# Nanobody substitutions against a Methanosarcinales DUF4325 protein

## The starting design

The starting design is a 112-residue nanobody (VHH) that settles into no reliable position on its target, a DUF4325 domain-containing protein from Methanosarcinales. The target sequence may represent a single domain of that protein.

Target: MNTLNEKVIRAIRIADHVFRHLAFRESADDLFSYISSLEESDVIIDFSGVESITRSFAHQYLKNKDMSKKRIIERNIPSNVIQMFELVKKQKSERVRIDAEPIEVVDVVCSF

Starting nanobody: EVQLVESGGGLVQAGGSLRLSCVASGIISSSSTMAWYRQPPGNERDWVATIAGGYTHYADSVKGRFTVSRDNAKNTLYLQMNSLEPEDTATYYCWDLRRGIWGQGTLVTVSS

All structures are computed rather than measured, as is every verdict on whether a change strengthens, weakens or maintains binding. Residues are numbered sequentially along each chain, not by an antibody scheme. Each mutant is built on and compared with the reference, the best design up to that point.

## CDR2 and CDR3 position 97

With Y55R in CDR2 and L97F in CDR3, predicted affinity falls. The mutant exchanges an aromatic ring for a positive charge and a leucine for a ring. Like the starting design, it has no dependable placement, so contacts cannot explain the result.

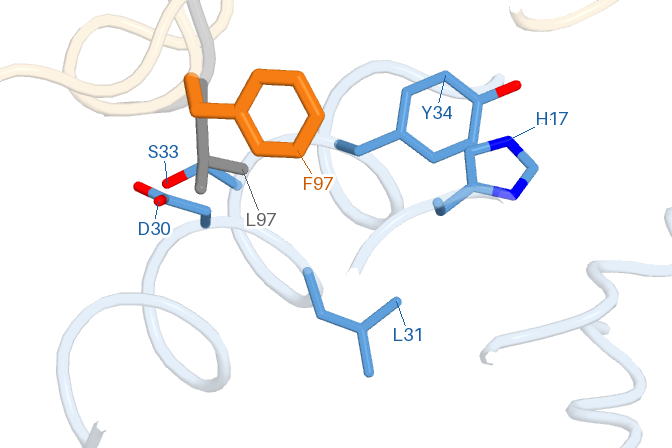
L97F near target H17, D30 and Y34, with the old binder laid onto the new pose (old side chain gray, new one orange, target residues blue). Only one of the repeated predictions is pictured each time, with dashes for its possible hydrogen bonds; the discussion ignores those that don't recur across predictions.

L97F alone also lowers predicted affinity, and the binding mode remains unresolved. Phenylalanine is therefore unfavorable here even without Y55R, possibly because of its bulk.

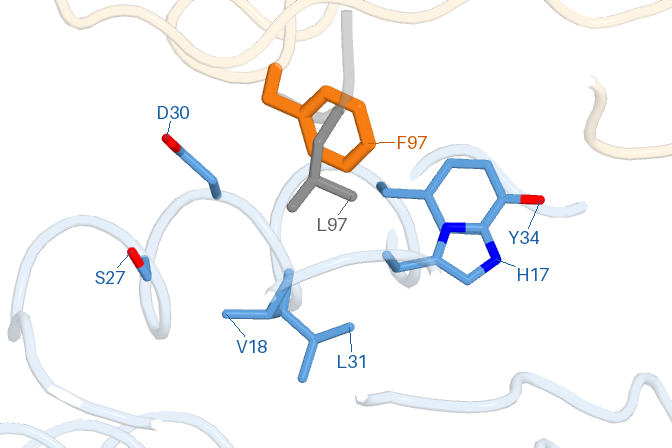
L97F with target H17, V18, D30 and L31.

The CDR2 substitution H57Q raises predicted affinity sharply. The nanobody now takes up a defined position, with Q57 against target H21. A flexible, neutral amide may suit this surface better than a histidine ring, although that one contact does not explain so large a gain. This mutant becomes the reference.

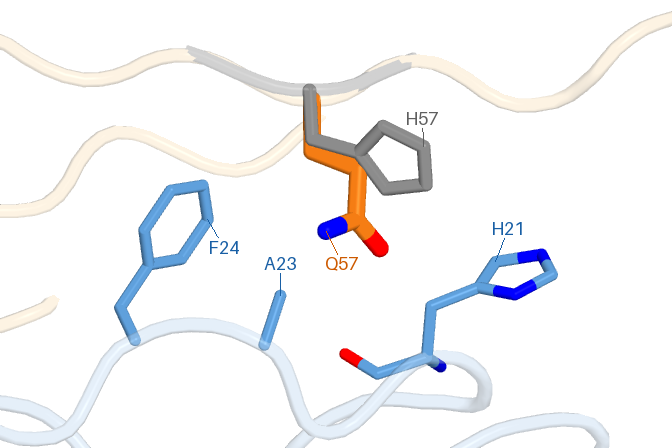
H57Q near target H21, A23 and F24, with the old binder laid onto the new pose.

## CDR1 and CDR3 along the target helices

Predicted affinity decreases when T33L in CDR1 is combined with R98K in CDR3. Nanobody T33 hydrogen-bonds to target S27 and D30, whereas leucine lies against target V18 and F19 and keeps only the backbone bond to D30. K98 touches target D30 and S33 but lacks the salt bridge that R98 makes with D30.

Elsewhere, nanobody S31 reaches target E26, Y37 bonds to the backbone of target D16, and L97 meets target H17. These additions apparently do not make up for the lost polar interactions.

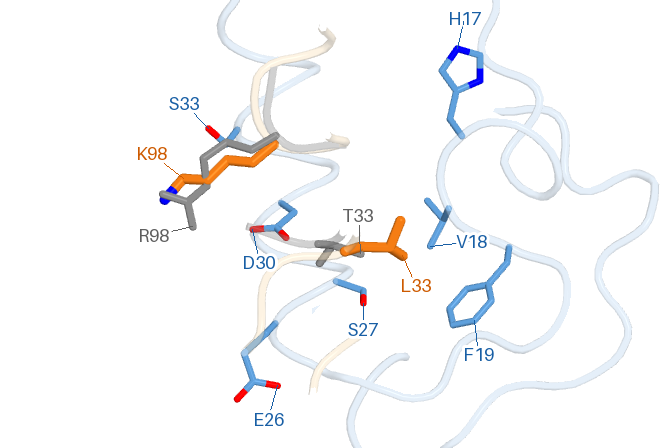
T33L and R98K with target V18, F19, S27, D30 and S33.

T33Y together with L97V produces a large increase in predicted affinity. The nanobody shifts, and Y33 rests on target F24 and S27, giving up the threonine's side-chain hydrogen bonds but retaining the backbone bond to D30. V97 keeps the leucine's contacts with target V18, D30 and L31 and adds a backbone hydrogen bond to H17. Framework W47 now meets target F19, and R98 reaches target S33.

The shorter valine may let CDR3 sit closer, but neither substitution is isolated. Both carry forward into the new reference.

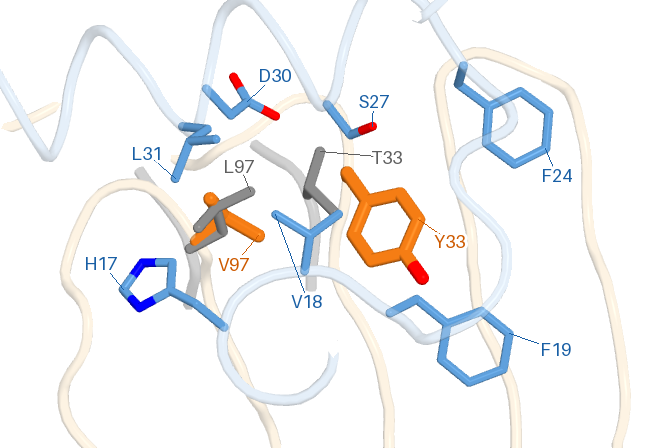
T33Y and L97V with target H17, V18, F24, S27 and D30.

Pairing Q57R with the reversion V97L sends predicted affinity steeply down, and the mutant cannot be placed with confidence. In the reference, Q57 now lies on target F24 and V97 sits against V18, D30 and L31. Both replacements are longer and one adds a charge, so either could disturb the fit.

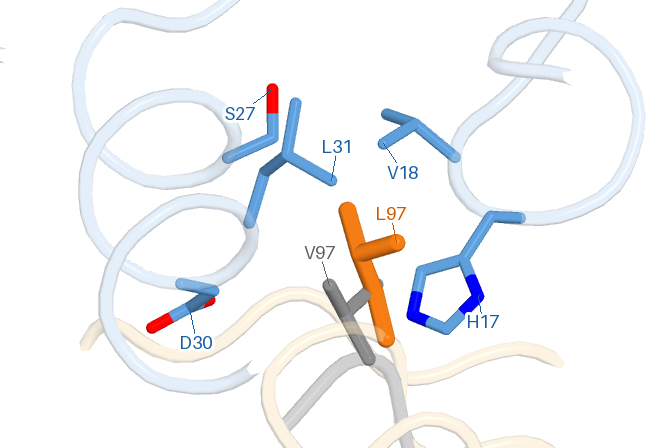
V97L near target H17, V18, D30 and L31, with the mutant laid onto the reference pose.

For V97F with R98K, predicted affinity again falls sharply. No reliable complex remains to preserve the V97 backbone bond to target H17 or the R98 salt bridge with D30. The result is consistent with limited room at nanobody position 97 and a preference for arginine at 98.

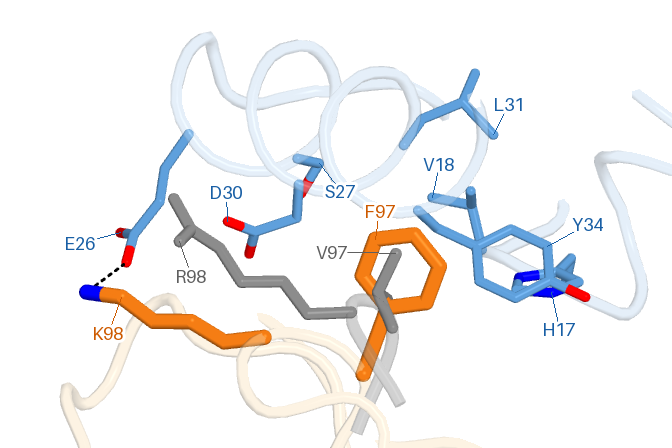
V97F and R98K with target H17, V18, D30 and L31.

S32H with R99Y causes a large decrease in predicted affinity. Nanobody S32 lies against target E26 and bonds through its backbone to D30, while H32 merely grazes D30. R99 only brushes target Y34, and Y99 makes no persistent contact. The more evident loss is in CDR1, although the two effects are not separated.

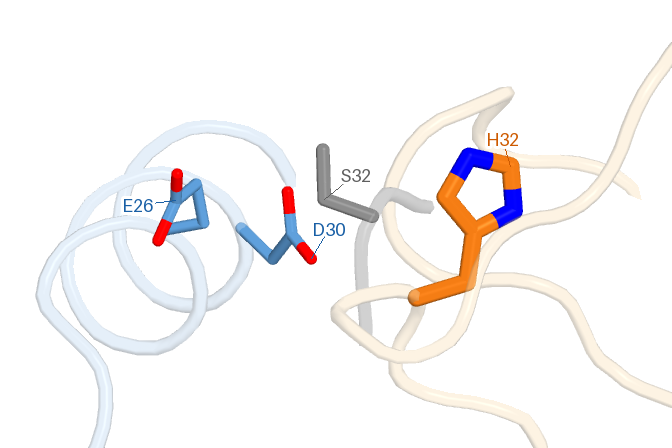
S32H with target E26 and D30.

Predicted affinity drops far below the reference with Y33S and G100V, and the binding mode becomes uncertain. Serine removes the ring that rests on target F24 and S27. Valine adds a branched side chain to CDR3 where G100 passes lightly over target H17 and Y34.

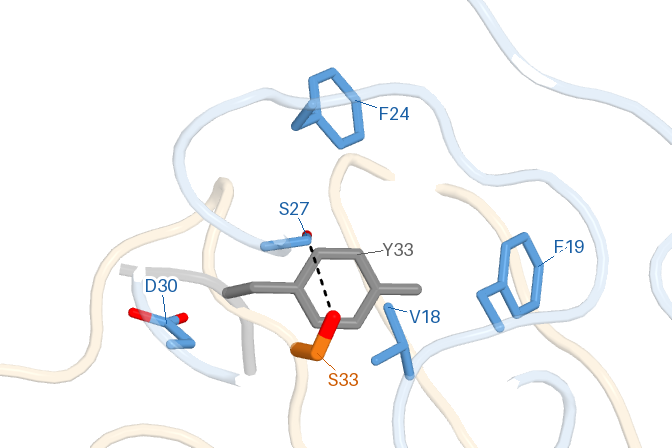
Y33S with target V18, F19, F24, S27 and D30.

The S31V and G100P mutant shows a steep fall in predicted affinity and has no well-defined placement. Nanobody S31 contacts target D30, a carboxylate for which valine offers no polar partner. Proline may also restrict a backbone conformation that G100 permits.

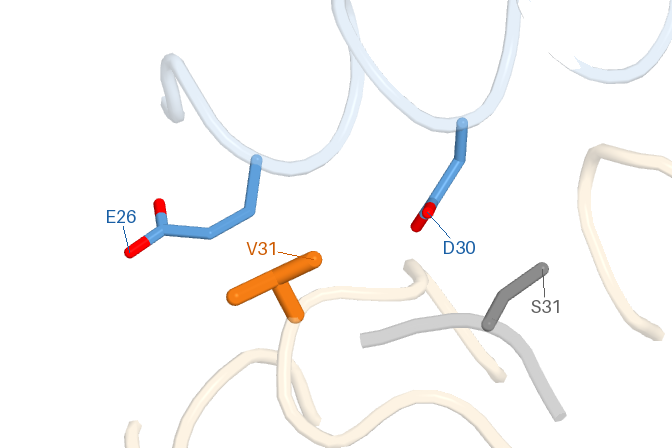
S31V near target E26 and D30, with the mutant laid onto the reference pose.

S32R on its own strongly decreases predicted affinity. Arginine might be expected to suit the acidic target residues E26 and D30, yet it holds neither of the serine's contacts with them. Q57 also leaves target F24, which suggests that the disturbance spreads beyond CDR1.

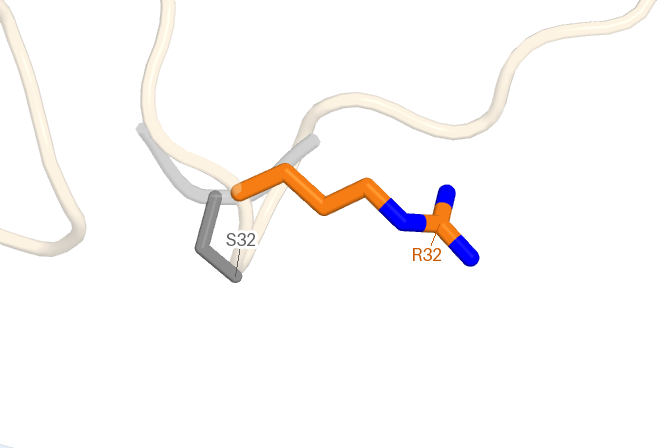
S32R, with the old binder laid onto the new pose and no target residue close enough to be drawn.

When A52V in CDR2 accompanies R98Q, predicted affinity falls markedly, leaving no trustworthy model of the complex. A52 lies directly against target F24, where valine may be too large. Glutamine lacks the charge needed for the salt bridge that R98 forms with target D30.

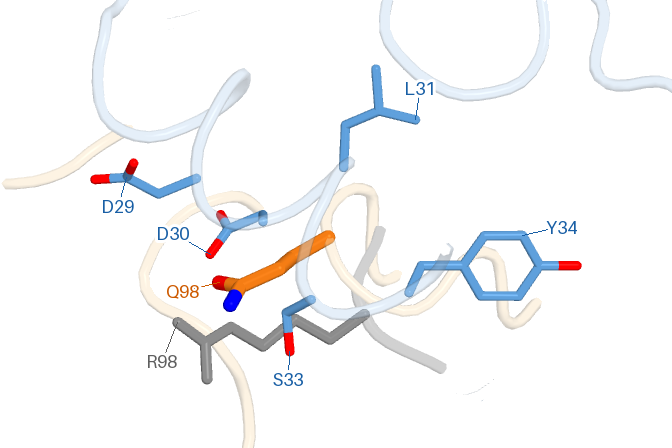
R98Q near target D30, S33 and Y34, with the mutant laid onto the reference pose.

A large loss of predicted affinity follows S31R with G100M. Long side chains replace the small serine beside target D30 and the glycine near target H17 and Y34. Crowding at either site is plausible, but the mutant's position is too uncertain to show it.

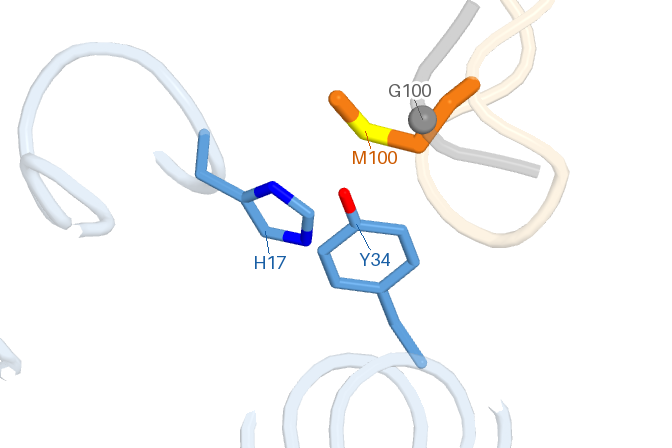
G100M with target H17 and Y34.

S32K combined with W95A lowers predicted affinity substantially, and the nanobody no longer docks reliably. Alanine removes the CDR3 indole that lies on target H17 and hydrogen-bonds to its backbone. Lysine replaces the serine next to target E26 and D30, where arginine has already fared poorly in this reference.

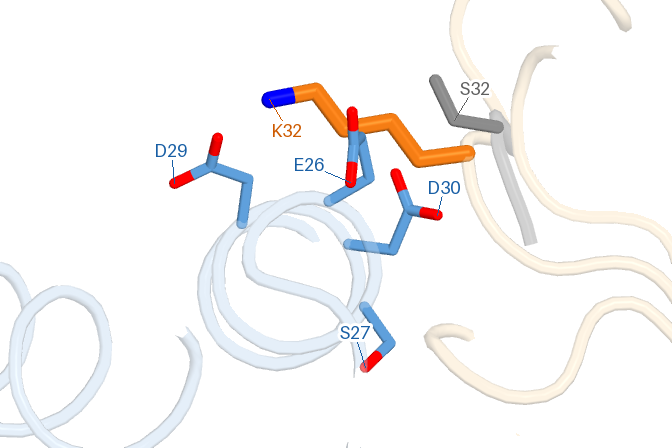
S32K near target E26, S27 and D30, with the mutant laid onto the reference pose.

With S31K and V97I, predicted affinity is much lower. K31 loses the serine's contact with target D30 and only skims E26. I97 touches target H17, V18 and L31, but lacks both the valine's contact with D30 and its backbone bond to H17. Even one extra carbon may displace CDR3, although the lysine could equally be responsible.

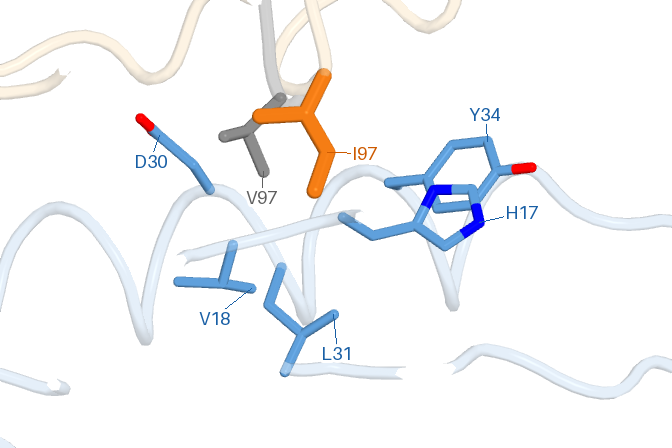
V97I with target H17, V18, D30 and L31.

Predicted affinity rises greatly with S32R and Y33H. R32 maintains the serine's contact with target E26 and its backbone bond to D30. H33 gives up the tyrosine's contact with target F24, but reaches V18, adds a hydrogen bond to S27 and keeps its own backbone bond to D30.

Because S32R alone is strongly unfavorable, Y33H accounts for the difference between the two arginine mutants. The smaller, polar ring may seat CDR1 in a way that accommodates R32. Whether arginine itself contributes is unknown, since Y33H is not tested alone. This double mutant becomes the reference.

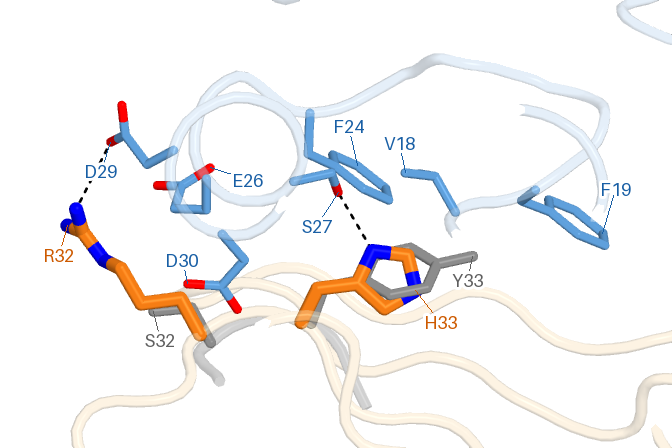
S32R and Y33H with target V18, F24, E26, S27 and D30.

## CDR2 around target F24

A52P decreases predicted affinity. Alanine sits firmly against target F24, whereas proline makes only marginal contact, and a new contact between V97 and target H17 does not compensate. The constrained proline backbone may alter how CDR2 meets the aromatic ring.

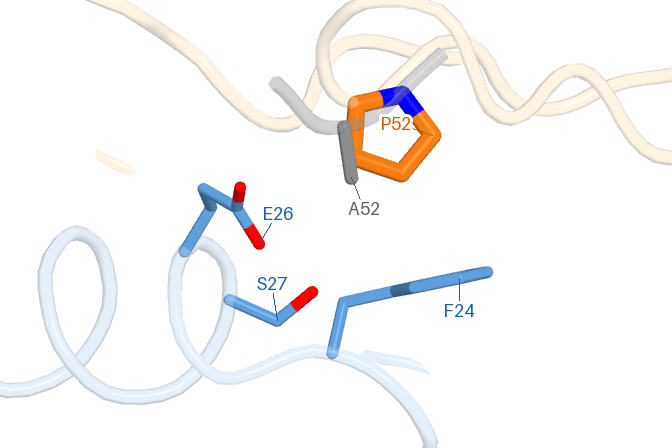
A52P with target F24, E26 and S27.

G53W with Y55T brings a sharp fall in predicted affinity. G53 scarcely reaches target E26, while W53 spreads across F24, E26 and S27, and T55 still touches F24 as the tyrosine does. However, R32 loses its contact with target E26 and its backbone bond to D30, and H33 no longer rests on S27. The tryptophan probably competes with CDR1 for this surface, though Y55T may share in the loss.

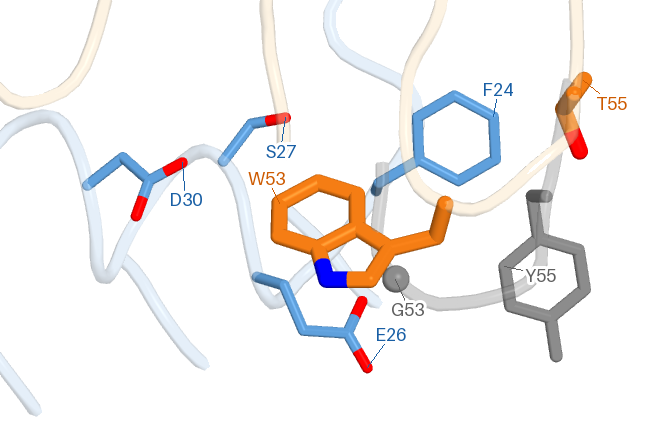
G53W and Y55T with target F24, E26, S27 and D30.

For G53N and R98N, predicted affinity decreases steeply, and no clear binding mode survives. N53 adds a side chain beside target E26. The short, neutral N98 cannot reproduce the arginine's salt bridge with target D30 and may not reach target S33, to which R98 now hydrogen-bonds.

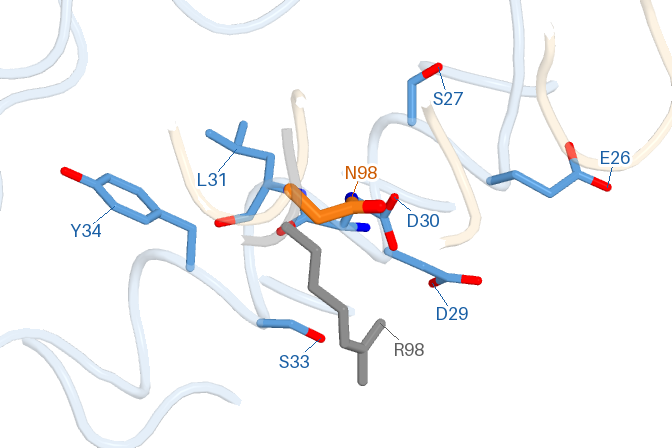
R98N near target D30, S33 and Y34, with the mutant laid onto the reference pose.

## The complete interface

The best design carries S32R, T33H, H57Q and L97V relative to the start. Its predicted affinity is far higher, and its interface is modelled with confidence.

Final nanobody: EVQLVESGGGLVQAGGSLRLSCVASGIISSSRHMAWYRQPPGNERDWVATIAGGYTQYADSVKGRFTVSRDNAKNTLYLQMNSLEPEDTATYYCWDVRRGIWGQGTLVTVSS

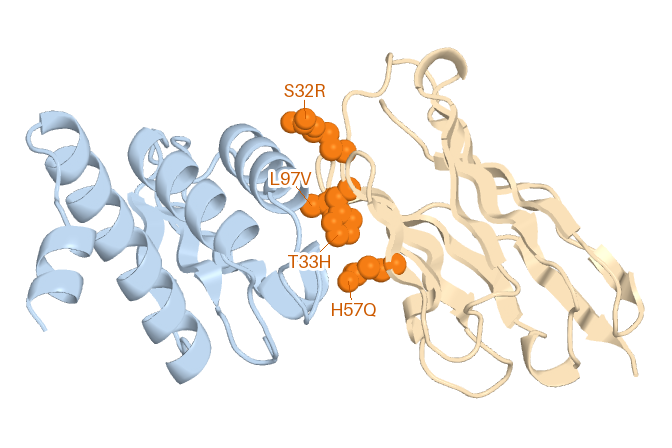
The whole final complex, with the target pale blue, the nanobody pale orange and the side chains that differ from the start as orange spheres.

The predictions favor a binder that engages target D30 from two loops. In CDR1, the backbones of positions 32 and 33 hydrogen-bond to it, and a compact polar ring at 33 also bonds to target S27 and contacts V18. Arginine at 32 is favored only in combination with that histidine. In CDR3, R98 supplies a salt bridge to D30 and a hydrogen bond to target S33. Every mutant that replaces it ranks lower, although each carries a second substitution.

The rest of CDR3 is best served by a small hydrophobic valine at 97, against target V18, and a tryptophan at 95, with both positions hydrogen-bonding to target H17. The target's aromatic loop residues are covered by framework W47 on F19 and by A52, Y55 and a neutral Q57 on F24.

The predictions argue against phenylalanine at 97 and proline at 52. On the weaker evidence of paired substitutions, they also disfavor other enlargements of V97 and replacement of the nanobody's small S31, G53 and G100. Added positive charge near the acidic target residues is not sufficient for higher predicted affinity, and new contacts do not appear to pay when they cost the polar interactions with D30 and H17.